The target is a bacterial DUF3387 domain-containing protein.

Target sequence: MARDIRESHRRGEEEGLSQEEIAFYDALAENESAVEIMRDESLRVIAHELLNSLKKNVTVDWSKRESARARMRVLVKKILRKYGYPPDMQDAAVQAVLRQAEELSAQWAS

Starting nanobody, numbered sequentially along the chain: EVQLVESGGGVVQPGGSLRLSCAASGFAISISVMYWYRQAAGIERELIARIFLDGFPHYVDSVKGRFTISRDNSENTMYLQMNSLRAEDTGLYYCAKPDWDDASDEPALIWGQGTLVTVSS

Backbone model:
């Protein structure tokens, strides 16, 4: 718990990402092959876009409603495609991103 | 309206060089990954190079070291410099970008019309 927060803060400072963007960056970087194909700057851009787009589109309890979850999956897929995330790795990346969005969105909901 | 128009194809001898251009309209090339594909007769189109939003390139092994992808954001144009051309580089060359409105399980791309490159001895 405390170690993870400190590691996220360090990565944010080194790469210019907010703590929330680091969560998405880490999800994208779980696949080492994607990191080999894409440069860190490209992954940072994706993480930034994911945070902004998901914040705009999240609704209360979105992760518990099948239609809302499906819309978020589509949104994430579109972003990954826009920025060239490798297609054969997209399904795993979508799941990792939605996992992070579920954890973070408790802080976004009012 | 998104449009991609390739140009610069032609006939060259093996070992020669060509520079292809992909003029984009309807969007800024700086906000999307951009691709070069090629298609030899009777074969499916194959990805050969891509350039990410930050300008970083990635190439397939068969063209690495011989081809260079670049872009000029002020002209909204992507380029492919092809050096040391070989007979197997002959084909129709396309630029492409992701279709942002397509969320299907198969990648959808927006394509140009293509420019023909012929490498003959």
């Amino acid at each position: 718990m405390a170690r993870d927060i400190r590691e996220s803060h360090r990565r944010g400072e080194e790469e210019g990402l907010s703590q929330e963007e680091i969560a998405f960056y880490d999800a994208l970087a779980e696949n080492e092959s994607a990191v080999e194909i894409m440069r860190d700057e490209s992954l940072r851009v994706i993480a930034h876009e994911l945070l902004n787009s998901l914040k705009k589109n999240v609704t209360v309890d979105w992760s518990k409603r099948e239609s809302a979850r499906a819309r978020m999956r589509v949104l994430v897929k579109k972003i990954l495609r826009k920025y060239g995330y490798p297609p054969d790795m997209q399904d795993a990346a979508v799941q990792a991103v939605l996992r992070q969005a579920e954890e973070l969105s408790a802080q976004w909901a009012s | 309206e998104v449009q991609l128009v390739e140009s610069g194809g032609g006939v060259v001898q093996p070992g020669g060089s060509l520079r292809l251009s992909c003029a984009a309209s309807g969007f800024a090339i700086s906000i999307s990954v951009m691709y070069w594909y090629r298609q030899a007769a009777g074969i499916e189109r194959e990805l050969i190079a891509r350039i990410f939003l930050d300008g970083f390139p990635h190439y397939v092994d068969s063209v690495k070291g011989r081809f260079t992808i670049s872009r000029d954001n002020s002209e909204n144009t992507m380029y492919l410099q092809m050096n040391s051309l070989r007979a197997e580089d002959t084909g129709l060359y396309y630029c492409a970008k992701p279709d942002w409105d397509d969320a299907s399980d198969e990648p959808a791309l927006i394509w140009g019309q293509g420019t023909l490159v012929t490498v003959s001895s």

All structures and effects on binding are computed, not measured.

## Variant 1

Q: Binder I31 grazes target K82, and binder D102 has a backbone hydrogen bond with target R81. Binder D54 forms a salt bridge with target R39 and a hydrogen bond with S42, near the like-charged E41. Is I31->L + D54->S + D102->L favourable for binding?

A: No, it is predicted to be unfavourable. No reliable complex emerges. Serine cannot keep the salt bridge, which may contribute.

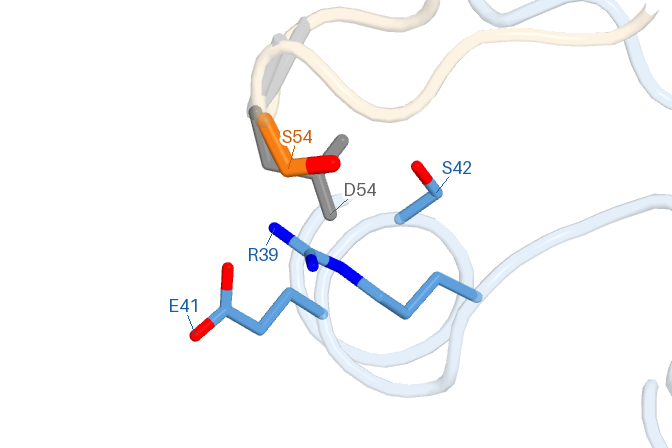
D54->S overlaid on the earlier pose, with the old side chain gray, the new one orange, and target R39, E41 and S42 blue. Throughout, dashed lines are the polar contacts of just the one model drawn; some don't hold up in repeat predictions, and the text doesn't count them.

## Variant 2

Q: In the binder's CDR2, F52 rests against target I37, M38 and G84, and F56 against target R39. In CDR3, P107 brushes target R81 and P87. Does F52->L + F56->Q + P107->Q raise binding?

A: It doesn't; it lowers predicted binding. The binder's placement is uncertain, but losing two aromatic rings plausibly thins the packing.

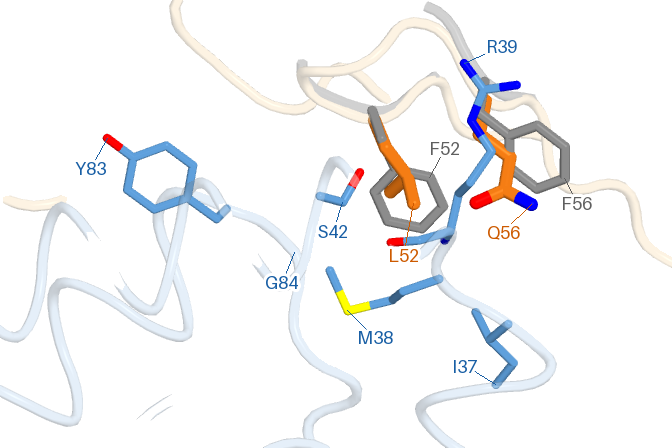
F52->L + F56->Q overlaid on the earlier pose, near target I37, M38, R39 and G84.

## Variant 3

Q: Binder H58, in CDR2, lies against target I37. Which way does affinity move with H58->Y?

A: Downward, by prediction. There is no trustworthy structure to inspect, though the larger tyrosine may fit poorly beside I37.

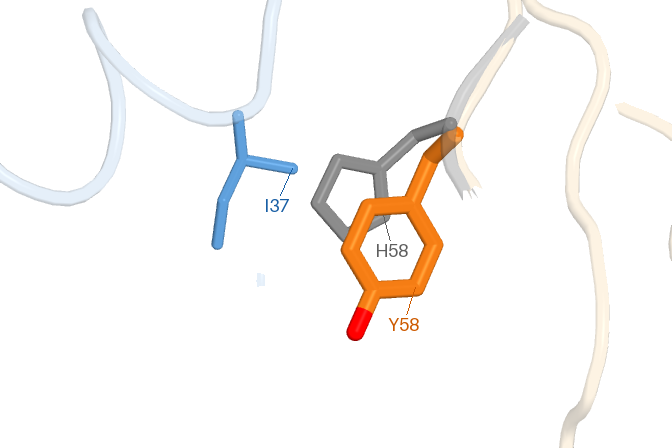
H58->Y overlaid on the earlier pose, beside target I37.

## Variant 4

Q: Binder F52 covers target I37, M38 and G84, binder D54 bonds with target R39 and S42, and W100 in CDR3 leans on target K82. What is the verdict on F52->S + D54->N + W100->D?

A: The computed verdict is detrimental, with no dependable pose. Losing two large rings and the charge facing R39 could each matter.

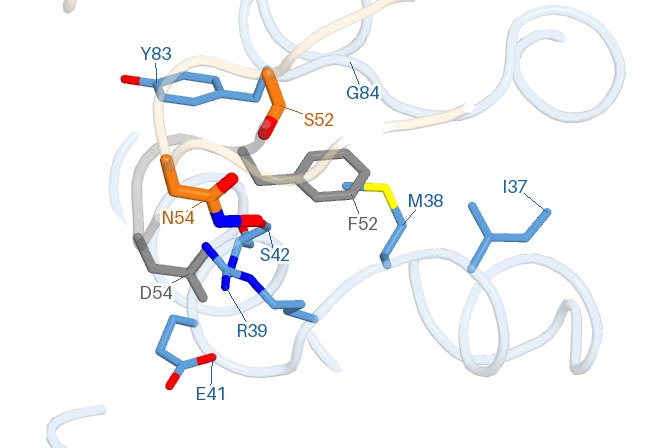
D54->N + F52->S, with target I37, M38, R39 and S42.

## Variant 5

Q: In the binder, Y35 of CDR1 skims target G84, W100 meets target K82, and A103 lightly contacts target V74, K78 and R81. Would Y35->S + W100->G + A103->D mature affinity?

A: No, it erodes predicted affinity. The new contacts are unclear. Glycine removes the tryptophan's broad surface and may loosen CDR3, but its effect is not isolated.

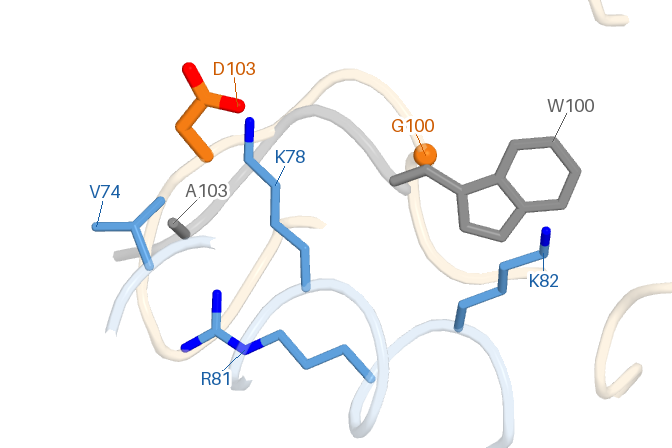
A103->D + W100->G overlaid on the earlier pose, near target V74, K78, R81 and K82.

## Variant 6

Q: Binder D54 pairs with target R39, while binder Y35 just reaches target G84 and binder P107 skirts target R81 and P87. Could Y35->G + D54->R + P107->A cost the binder some grip?

A: Yes, the modelled grip loosens, and the starting design remains the incumbent. No pose is convincing. Arginine would put a positive charge opposite R39, possibly turning attraction into repulsion.

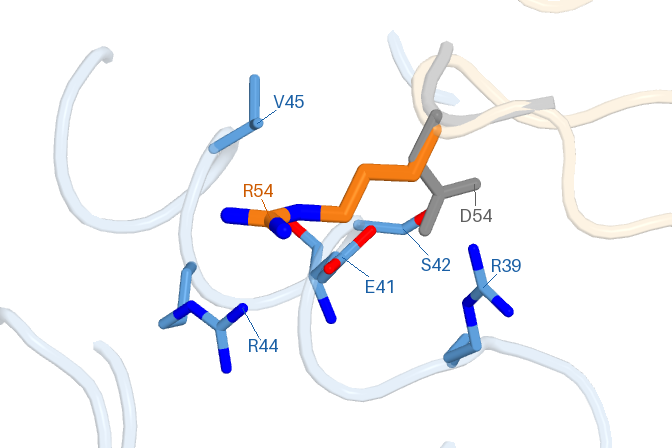
D54->R overlaid on the earlier pose, near target R39, E41, S42 and R44.

## Variant 7

Q: Binder I31 and S32, both in CDR1, make only glancing contact with target K82. Could you say whether I31->L + S32->H is favourable?

A: Yes, it is predicted to be favourable, and this variant becomes the incumbent. H32 settles against K82, L31 only grazes target K82 and Y83, and binder W100 gains contact with target R81. The histidine ring may offer the lysine's long side chain more surface than serine does, although either mutation could contribute.

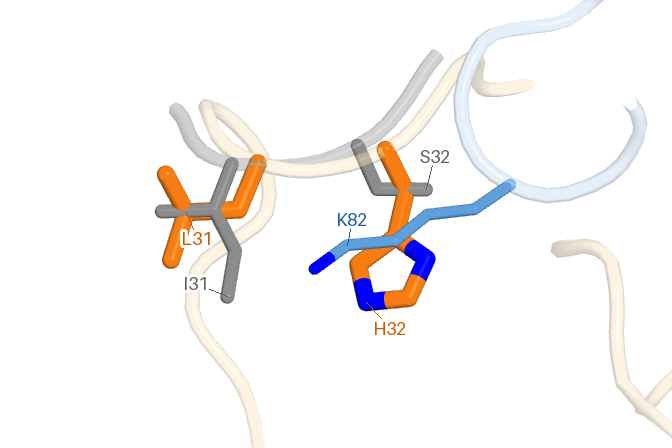
I31->L + S32->H beside target K82.

## Variant 8

Q: Binder L31 grazes target K82 and Y83, binder F56 rests on target R39, and D99 in CDR3 brushes target R81. Does L31->I + F56->W + D99->S raise binding?

A: It does in the prediction, and all three mutations join H32 in the incumbent. The restored I31 grazes K82, W56 lies against R39, and S99 has no lasting target contact. Binder D105 also gains contact with target V74. A broader ring may suit the arginine's flat end, or CDR3 may sit better with serine; the credit cannot be divided.

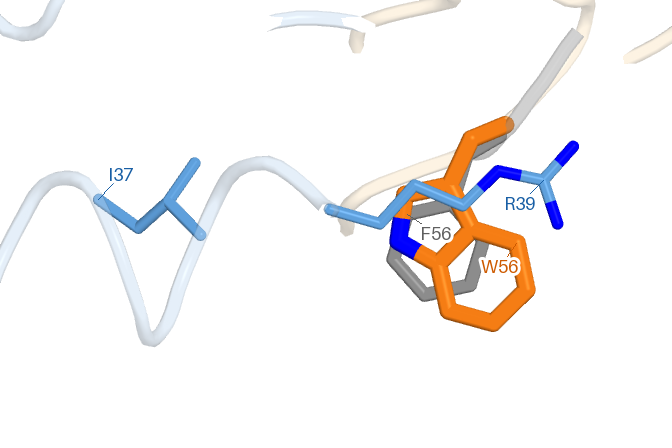
F56->W, with target I37 and R39.

## Variant 9

Q: In the incumbent's CDR3, P98 touches target K82, and W100 now lies across target V74, K77 and K78. Where does affinity go with P98->W + W100->Q?

A: Predicted affinity falls steeply. W98 meets target R81, while Q100 hardly reaches K82. Binder H32 loses its contact with K82, and binder V33 loses its backbone hydrogen bond to that residue. Moving the bulk within CDR3 seems to disturb CDR1 as well.

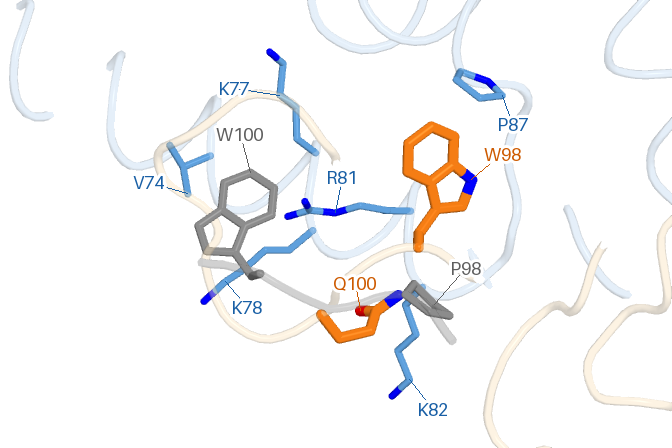
P98->W + W100->Q, with target V74, K77, K78, R81 and K82.

## Variant 10

Q: Binder H32 contacts target K82, binder F52 covers target I37, M38 and G84, and binder H58 also meets I37. Verdict on H32->Q + F52->V + H58->I?

A: Strongly detrimental, as computed. The binder cannot be placed with confidence. The replacements all lack rings and may fail to cover the same surface, even though valine and isoleucine are hydrophobic.

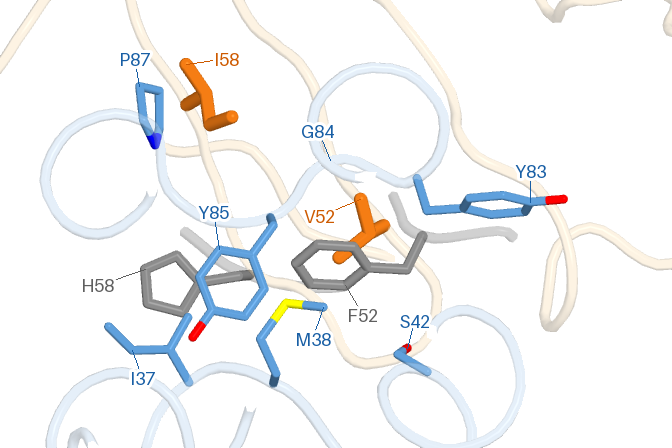
F52->V + H58->I, with target I37, M38 and G84.

## Variant 11

Q: Binder V33, in CDR1, nestles against target Y83 and G84 and shares a backbone-to-backbone hydrogen bond with target K82. Would V33->F count as affinity-maturing?

A: No, it severely erodes expected affinity and leaves no credible pose. That hydrogen bond needs the chains close together, so there is probably too little room for phenylalanine.

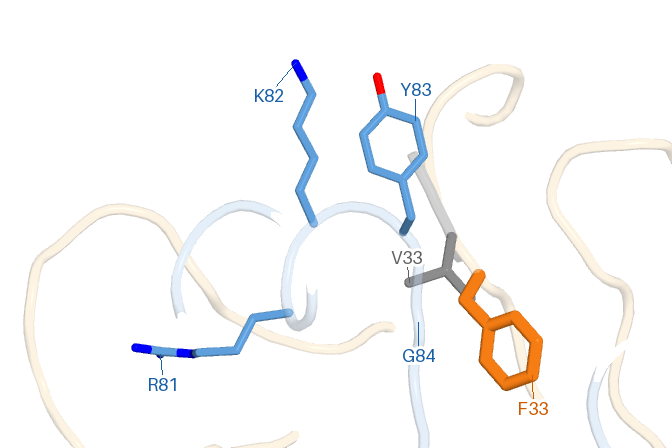
V33->F, with target R81, K82, Y83 and G84.

## Variant 12

Q: In the incumbent's CDR3, P107 sits against target R81. Could P107->Y weaken the binder's grip?

A: Yes, the predicted grip loosens greatly. Y107 touches both R81 and target K78, so the contacts do not explain the drop. Perhaps proline's rigidity helps shape the loop.

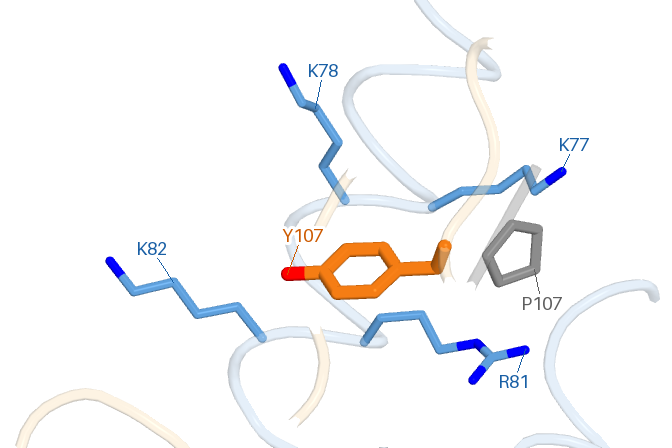
P107->Y, with the old binder overlaid on the new pose, near target K77, K78, R81 and K82.

## Variant 13

Q: Binder D54 bonds with target R39 and S42 and touches E41. Binder P107 meets target R81, while binder A108 has no stable contact. Is D54->W + P107->Q + A108->Q a favourable change?

A: No, it is predicted to be highly unfavourable, and the bound arrangement is unresolved. Tryptophan cannot supply the salt bridge, and losing proline may add to the cost.

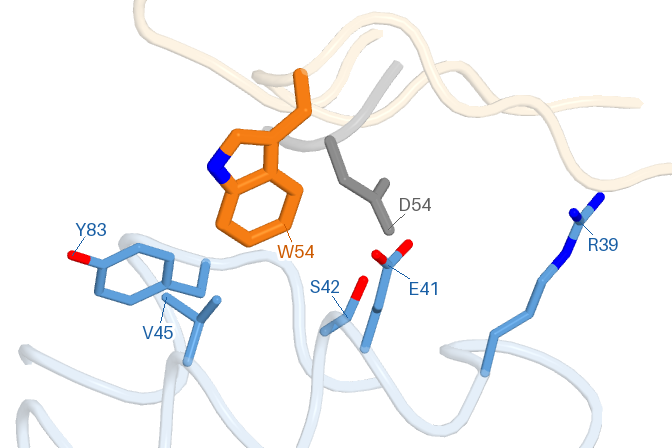
D54->W, with target R39, E41, S42 and V45.

## Variant 14

Q: Binder F52 covers target I37, M38 and G84, whereas binder S99 makes no persistent contact. Does F52->S + S99->D raise binding?

A: It doesn't; computed binding drops sharply, with no reliable structure. Earlier designs dock with D99, which makes the lost ring the likelier cause, though this is not isolated.

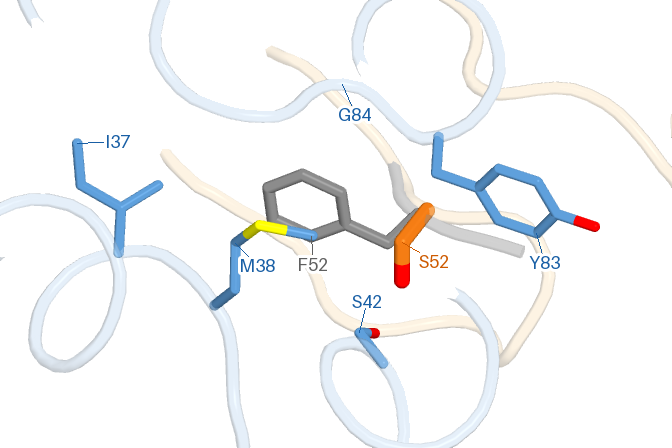
F52->S overlaid on the earlier pose, near target I37, M38 and G84.

## Variant 15

Q: Binder L53, in CDR2, leans on target Y83. In which direction does L53->R move affinity?

A: Downward, as modelled. R53 still touches Y83, but binder W100 loses contact with target V74. A long, charged side chain may suit this largely nonpolar spot poorly.

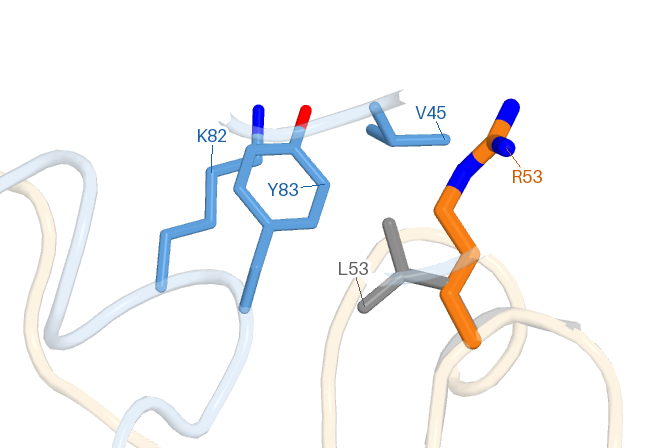
L53->R, with target V45, K82 and Y83.

## Variant 16

Q: The incumbent still has L53 against target Y83. What is the verdict on L53->I?

A: Beneficial, by prediction, so it is carried forward. I53 keeps Y83 and adds target V45, while binder L109 gains contact with target R81. Isoleucine branches closer to the backbone than leucine, which probably fits the space beside V45 and Y83 better.

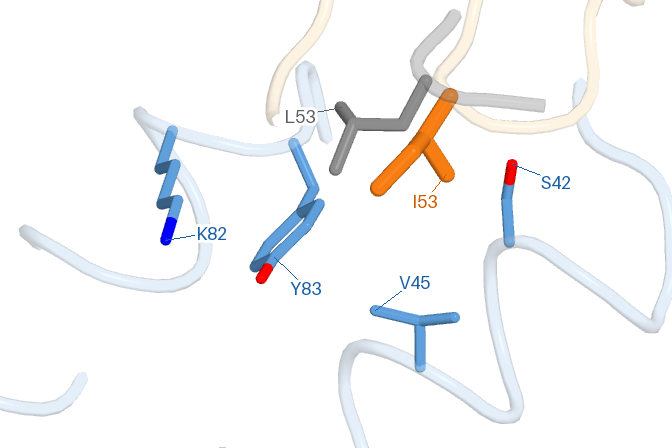
L53->I, with target S42, V45, K82 and Y83.

## What the target wants

Variant 16 is the best design and is predicted to bind far better than the start, with a moderately confident interface. It carries S32->H + L53->I + F56->W + D99->S.

Final sequence: EVQLVESGGGVVQPGGSLRLSCAASGFAISIHVMYWYRQAAGIERELIARIFIDGWPHYVDSVKGRFTISRDNSENTMYLQMNSLRAEDTGLYYCAKPSWDDASDEPALIWGQGTLVTVSS

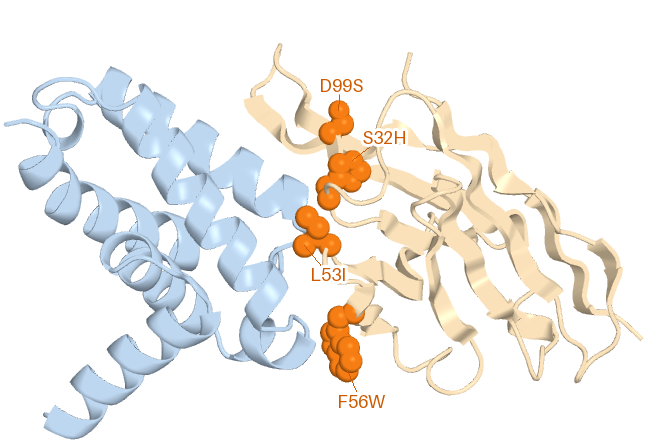
The final complex, with the target pale blue, the binder pale orange, and side chains that differ from the start as orange spheres.

In CDR1, the predictions favour a compact V33, whose backbone bonds to target K82, with H32 against the same lysine. In CDR2, they favour aromatic F52 over target I37, M38 and G84, histidine at 58 beside I37, and branched, nonpolar I53 against target V45 and Y83. Target R39 takes both an acid, binder D54, and a broad ring, binder W56.

In CDR3, the favoured design keeps W100 across target V74, K77 and K78, with prolines at 98 and 107 against target R81. Binder D102 forms a salt bridge with K78, and the backbone of binder A108 bonds to R81.

The single mutations give the clearest predicted warnings: avoid phenylalanine at binder position 33, arginine at 53, and tyrosine at 58 or 107. Combined mutations also argue, less directly, against giving up the rings at 52 and 100 or the negative charge at 54.